Researcher: The target is the DNA/RNA-binding protein Alba from the TACK group: MLSEQRRVTVGNKPLSNYIALVSTFLSQGVKEVVIRGKGENISKAVDLYNILHRRLGDYLKLTNVSIGTERVGGRAVSYIEITLQRTY

The starting nanobody, numbered sequentially along its chain, is: QVQLQESGGGLVAAGGSLRLSCAASGNLSSFSYLGWYRQAPGKERELVASIIGDILPLYADSVKGRFTISRDNAKNTVYLAMASLKPEDTAVYYCAADTSTRAARYAKTGAGVAYWGQGTQVTVSS

Co-folded model of the target and the binder:
């Protein structure tokens, strides 16, 4: 059974790897993808969203953006989560 | 005005392979939806494979693992590589394209897809 949601945490790999990962999830029938970026990877998470939006248009809808801070070993680290949902 | 022309069909034995080509007269990169459809005698036209936004390939369950859709924007050509062919794959195969990803809303039937080729026959003998 396929999960309705998958999370993609953007790290050090090329952006093309994350595009391919999201594409794989969508082709498997995943209905919702959450893109997560922390610290210096926040801009890369937004870049991933911008490419997906440009390429897939109305196929994916931005349903939520969450921003905040989490603690890692006593240090505050900023994050973003971008939620995309298949429209059909 | 865009014209689509399929080629590469023919007669092939079961278990064999074919590669279909679809030449576009216009700029292929302007199409956000590309698809291959097929129609067997007495049946409704059905989606075989599609590419949405140049990054998302989708396949009918009946062809997953056997067929691969691809595009070559430099050659203005869409391909359908077909392997492990079965008699049930016998149909006329159509190339289809649209500039809008909204074409994917009714992708199963191709309703609303703007541009269609004239079709190429694929016949798989048992």
């Amino acid at each position: 059974m396929l999960s309705e949601q998958r999370r993609v945490t953007v790290g050090n790999k090329p952006l093309s790897n994350y595009i391919a990962l999201v594409s794989t999830f969508l082709s498997q029938g995943v209905k919702e993808v959450v893109i997560r970026g922390k610290g210096e990877n926040i801009s890369k998470a937004v870049d991933l969203y911008n490419i997906l939006h440009r390429r897939l248009g109305d196929y994916l809808k931005l349903t939520n953006v969450s921003i905040g801070t989490e603690r890692v070993g006593g240090r505050a680290v900023s994050y973003i989560e971008i939620t995309l949902q298949r429209t059909y | 005005q865009v014209q689509l022309q399929e080629s590469g069909g023919g007669l092939v034995a079961a278990g064999g392979s074919l590669r279909l080509s679809c030449a576009a007269s216009g700029n292929l990169s302007s199409f956000s939806y590309l698809g291959w459809y097929r129609q067997a005698p007495g049946k409704e036209r059905e989606l075989v494979a599609s590419i949405i936004g140049d990054i998302l390939p989708l396949y009918a369950d009946s062809v997953k693992g056997r067929f691969t859709i691809s595009r070559d924007n430099a050659k203005n050509t869409v391909y359908l590589a077909m392997a492990s062919l079965k008699p049930e794959d016998t149909a006329v195969y159509y190339c289809a394209a649209d500039t809008s990803t909204r074409a994917a809303r009714y992708a199963k039937t191709g309703a609303g897809v703007a541009y269609w080729g004239q079709g190429t026959q694929v016949t798989v003998s048992s």

Modeller: All structures and rankings here come from computed predictions, not measurements of binding.

Researcher: What do I52M and I55L do in the binder's CDR2? I52 rests against target L56 and Y59, while I55 touches target I19, R55 and L56 and makes a backbone hydrogen bond with S23.

Modeller: The variant ranks far lower than the start, with no reliable pose. Both replacements are hydrophobic, so side-chain shape probably matters at one or both positions.

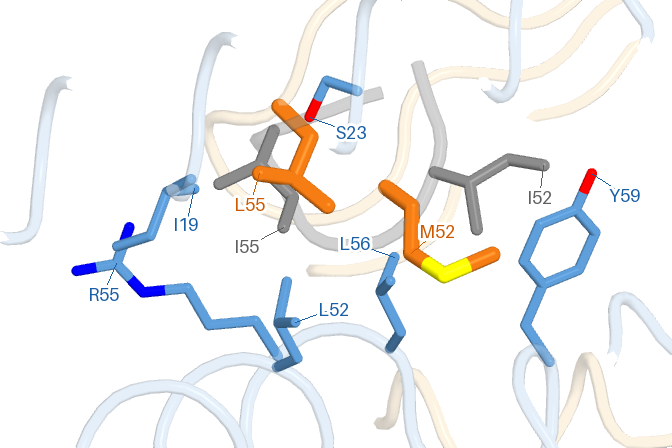
Binder I52M and I55L near target I19, L56 and Y59, with old side chains gray, new ones orange and target residues blue. In every panel, a dashed line is a polar contact in that particular model; the text goes by what most predictions agree on, which may be fewer bonds.

Researcher: What about I55H, L56F and L58V? Beside I55, binder L56 contacts target S23, L26, S27, L56 and Y59, and binder L58 meets target S27.

Modeller: The predicted effect is strongly negative, and the binder cannot be placed with confidence. A polar histidine or a rigid phenyl ring may fit poorly where aliphatic side chains sit.

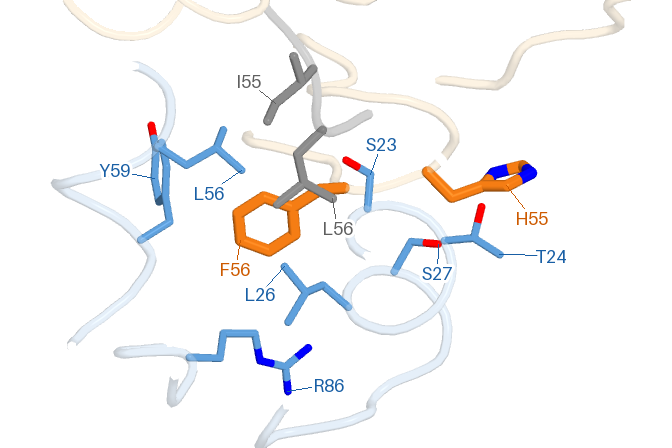
Binder L56F and I55H beside target S23, L26, L56 and Y59.

Researcher: And L56H with T101H? Binder T101, in CDR3, touches target L56 and hydrogen-bonds to the backbone there and at D58.

Modeller: This ranks far lower, without a dependable pose. Histidine at binder 56 may bring polar atoms into a largely hydrophobic contact, though either mutation could be responsible.

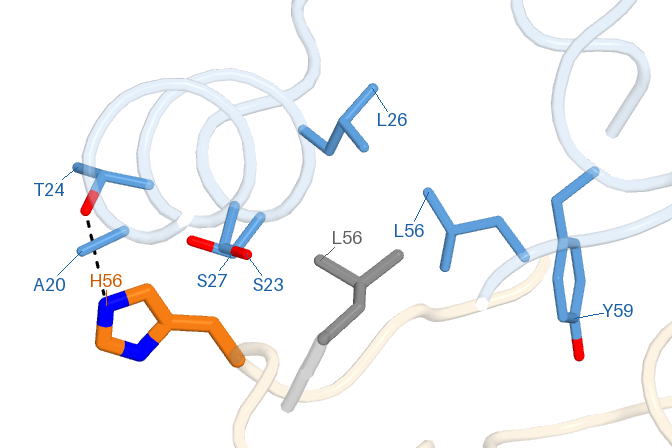
Binder L56H among target S23, L26, S27 and Y59.

Researcher: Suppose T101H comes with I52V and D54Y. Binder I52 lies on target L56 and Y59, while D54 only grazes target R55.

Modeller: The effect is large and negative. No trustworthy pose emerges, so contacts cannot tell us whether the shorter valine or the added rings are at fault.

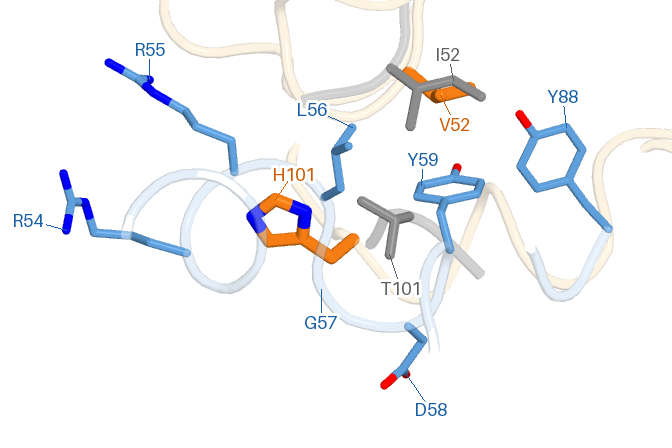
Binder T101H and I52V near target R55, L56, D58 and Y59.

Researcher: How do I55M, L56R and R105E fare? Binder I55 and L56 both touch target L56, and binder R105 leans on target Y88.

Modeller: They rank much lower, and the placement is uncertain. Burying arginine's charge among the target's leucines is one plausible cost.

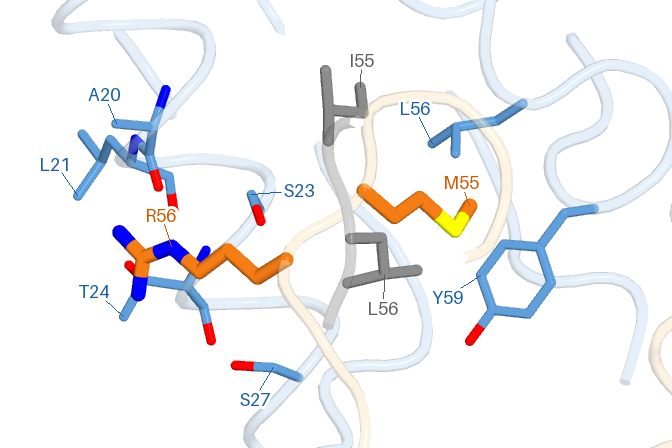
Binder I55M and L56R, laid onto the earlier design's pose, near target S23, S27 and L56.

Researcher: What of L56T, R102F and A104I? Besides the leucine, these replace binder R102, which forms a salt bridge with target D58, and binder A104, which touches target Y88.

Modeller: The predicted effect is sharply negative, with no convincing pose. Threonine offers less hydrophobic surface than leucine, and phenylalanine cannot keep the salt bridge; both may contribute.

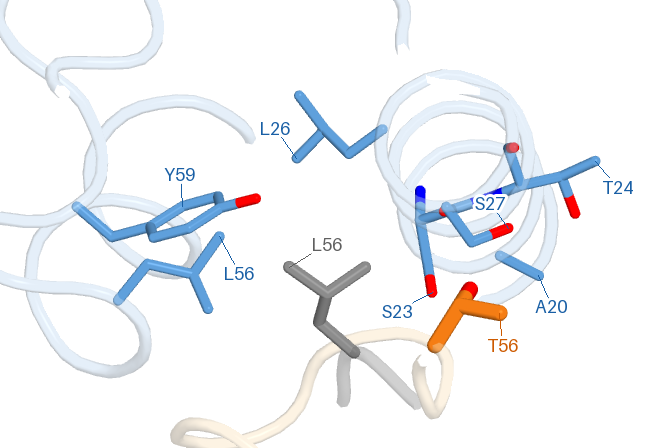
Binder L56T, superimposed on the earlier design's pose, beside target L26, L56 and Y59.

Researcher: Take D54E and A104L, where the binder brushes target R55 and contacts target Y88, respectively.

Modeller: The ranking is essentially unchanged, so the start remains the incumbent. E54 gains a salt bridge with target R55, and L104 reaches target Y59 as well as Y88. However, binder T101 loses its hydrogen bond to target L56, and R102 stops packing against target D58. The gains and losses may cancel.

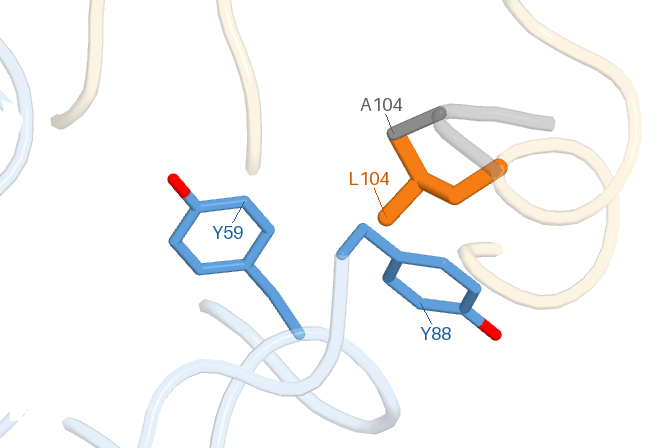
Binder A104L with target Y59 and Y88.

Researcher: What happens with I55W and R105A? The isoleucine sits against target I19, R55 and L56, and the arginine against target Y88.

Modeller: The variant ranks lower and lacks a reliable pose. Tryptophan may be too bulky for the isoleucine's site, but its effect cannot be separated from trimming the arginine.

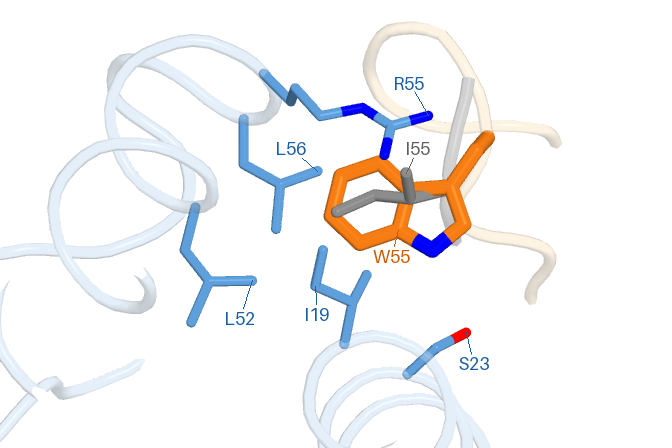
Binder I55W near target I19, S23, R55 and L56.

Researcher: And L56F, T101A and R105Y? These change the leucine beside target L26, the threonine bonded to the target backbone and the arginine on target Y88.

Modeller: Together they rank far lower, leaving the pose unresolved. Both variants containing L56F so far do badly, which suggests that hydrophobicity alone is insufficient there.

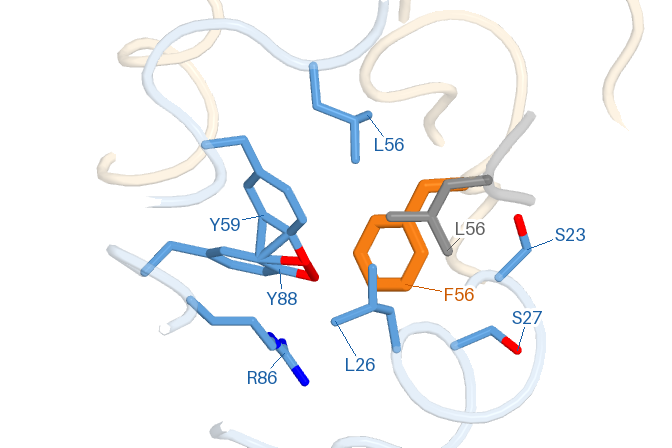
Binder L56F among target L26, L56, Y59 and Y88.

Researcher: Consider G53W and L58I. Binder G53 scarcely reaches target R55 and L56, and L58 rests on target S27.

Modeller: The predicted effect is positive, and this becomes the incumbent. W53 lies against target R55, while I58 meets target Y59 and Y88. Binder L56 trades target S23 for Y88, and T101 exchanges its contacts with target L56 for a backbone hydrogen bond with Y59. The added packing probably outweighs bringing framework K64 near the similarly charged target R86, though neither mutation can take sole credit.

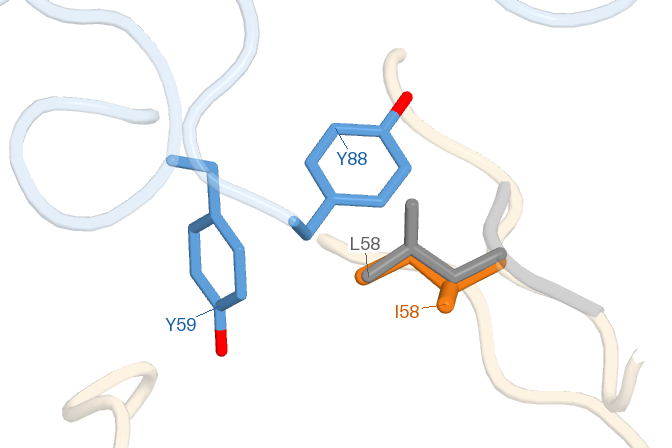
Binder L58I beside target Y59 and Y88, with the old binder laid onto the new pose.

Researcher: From that incumbent, what do I52Y, I58M and A103F do? Both isoleucines contact target Y59, while binder A103 skims target D58 and Y59.

Modeller: The variant ranks far lower, with no credible placement. Three longer or bulkier side chains may crowd the same target tyrosine.

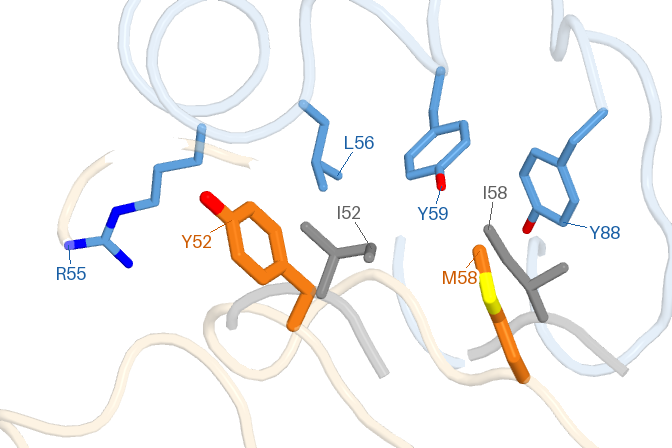
Binder I52Y and I58M near target L56, Y59 and Y88.

Researcher: How about W53S with L56F? Binder W53 covers target R55, and binder L56 now touches target L26, L56, Y59 and Y88.

Modeller: The predicted effect is strongly negative, and the pose is uncertain. Serine probably gives up the tryptophan's broad contact, while phenylalanine may again fit poorly.

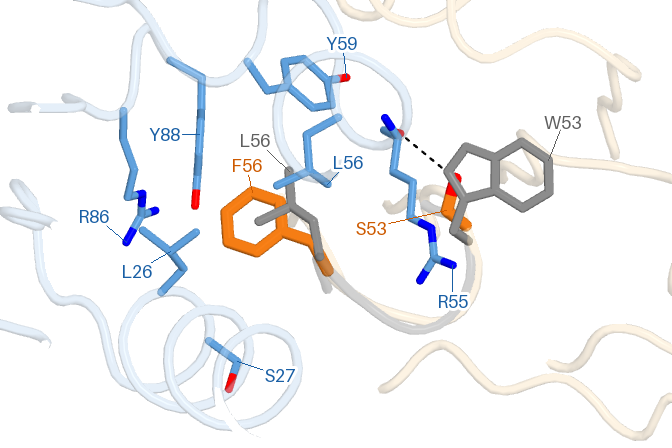
Binder L56F and W53S beside target L26, R55, L56 and Y59.

Researcher: What follows from I52A, P57S and A103V? Binder I52 contacts target L56 and Y59, P57 meets target S27, and A103 lightly touches target D58 and Y59.

Modeller: That ranks lower. A52 keeps only target Y59, neither S57 nor V103 holds a steady contact, and binder T101 loses its backbone hydrogen bond. Alanine seems too short to span both of the isoleucine's partners.

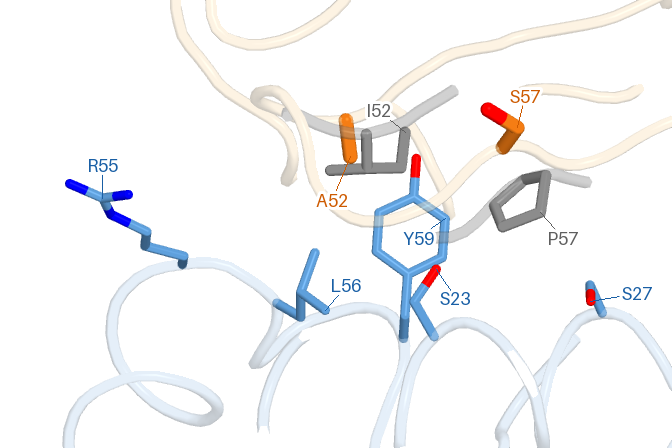
Binder I52A and P57S near target S27, L56 and Y59.

Researcher: And W53D with L56F, replacing the tryptophan on target R55 and the leucine among the target's leucines and tyrosines?

Modeller: It ranks far below the incumbent. Aspartate could in principle pair with target R55, but no dependable pose supports that. With L56F present again, the aspartate's own effect is unknown.

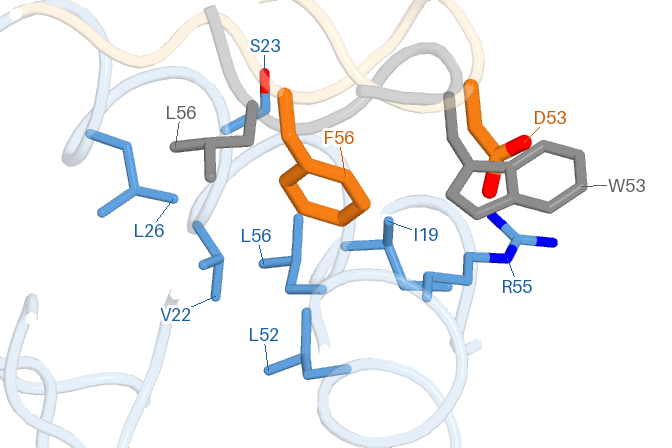
Binder L56F and W53D with target S23, L26, R55 and L56.

Researcher: What about P57W and T101V? The proline touches target S27, and the threonine has a backbone hydrogen bond with target Y59.

Modeller: This variant ranks higher, and both mutations carry forward. V101 packs against target Y59, whereas W57 only grazes target S23. Valine resembles threonine with a methyl replacing the hydroxyl, which may suit the aromatic neighbour, although W57 could also contribute.

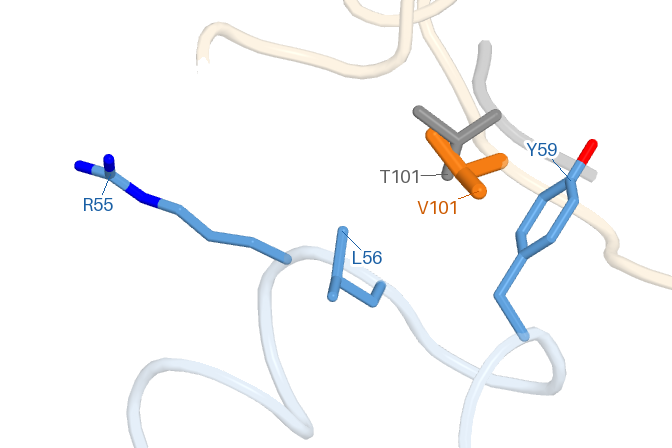
Binder T101V beside target R55, L56 and Y59.

Researcher: How do Y33L, L56T and A103S compare? Binder Y33, in CDR1, brushes target Y59; binder L56 contacts target L26, L56, Y59 and Y88; and A103 now rests on target D58 and Y59.

Modeller: The predicted effect is large and negative, and the pose shifts. T56 retains only target Y88, through packing and a hydrogen bond, while L33 and S103 make no lasting contact. Binder V101 moves from target Y59 to R54, and W53 loses a hydrogen bond to the backbone of target R55. A small polar residue probably cannot anchor the patch as leucine does.

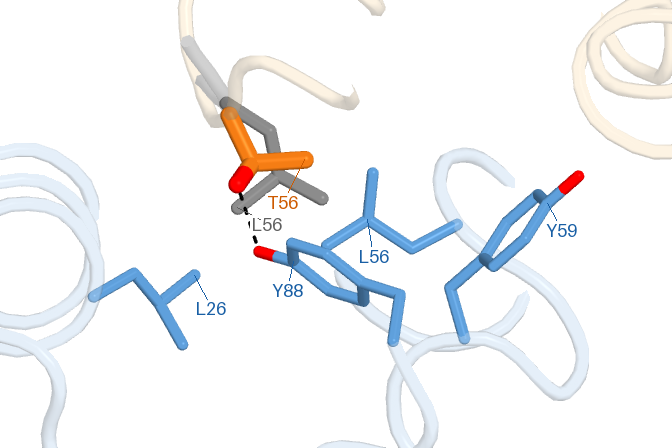
Binder L56T near target L26, L56, Y59 and Y88.

Researcher: What do S32K, I58V and A103G do? Binder S32 has no stable contact, I58 lies against target Y59 and Y88, and A103 against target D58 and Y59.

Modeller: They rank higher, giving a new incumbent. V58 keeps both tyrosines, G103 makes only faint contact, and K32 has no steady partner. Binder W53 gains target L56, and I55 shifts its packing from target R55 to S23. Smaller side chains may let CDR2 settle in, but the contacts explain no role for K32.

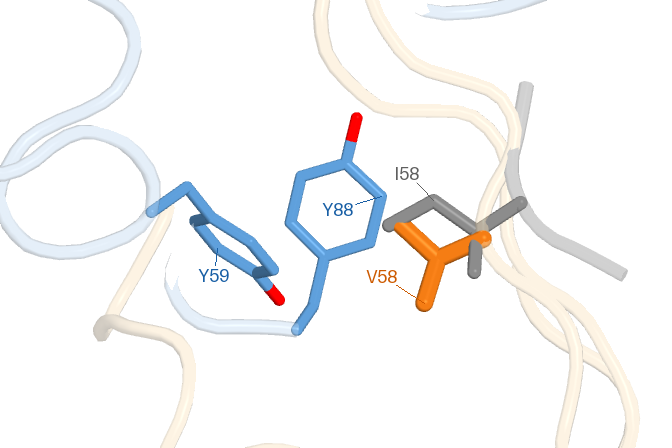
Binder I58V with target Y59 and Y88.

Researcher: Which design is best overall?

Modeller: That incumbent, carrying S32K, G53W, P57W, L58V, T101V and A103G. It ranks far higher than the start and has a confidently predicted interface. Its sequence is: QVQLQESGGGLVAAGGSLRLSCAASGNLSSFKYLGWYRQAPGKERELVASIIWDILWVYADSVKGRFTISRDNAKNTVYLAMASLKPEDTAVYYCAADTSVRGARYAKTGAGVAYWGQGTQVTVSS

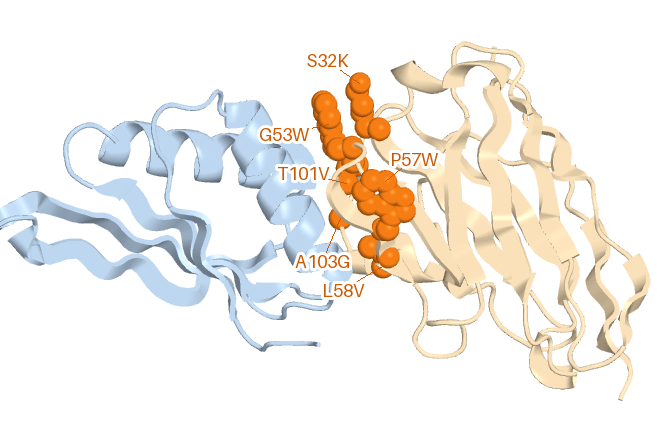
The whole final complex, with the target pale blue, the binder pale orange and side chains that differ from the start as orange spheres.

Researcher: What does this target want from a binder?

Modeller: The predictions favor a hydrophobic CDR2 covering target I19, L26, L56, Y59 and Y88. On the binder, that means isoleucines at 52 and 55, leucine at 56, and compact, branched valine or isoleucine at 58. Tryptophan at 53 adds packing and a hydrogen bond to the backbone of target R55. In CDR3, they favor valine at 101 against target Y59 and a very small residue at 103. Backbone hydrogen bonds link binder I55 to target S23 and binder A104 to target D58.

They disfavor aromatic, polar or charged replacements for binder L56, changes to I52 or I55, and probably crowding around target Y59. The variant with an extra salt bridge shows no net gain. Because every variant combines mutations, each of these single-position preferences remains an inference.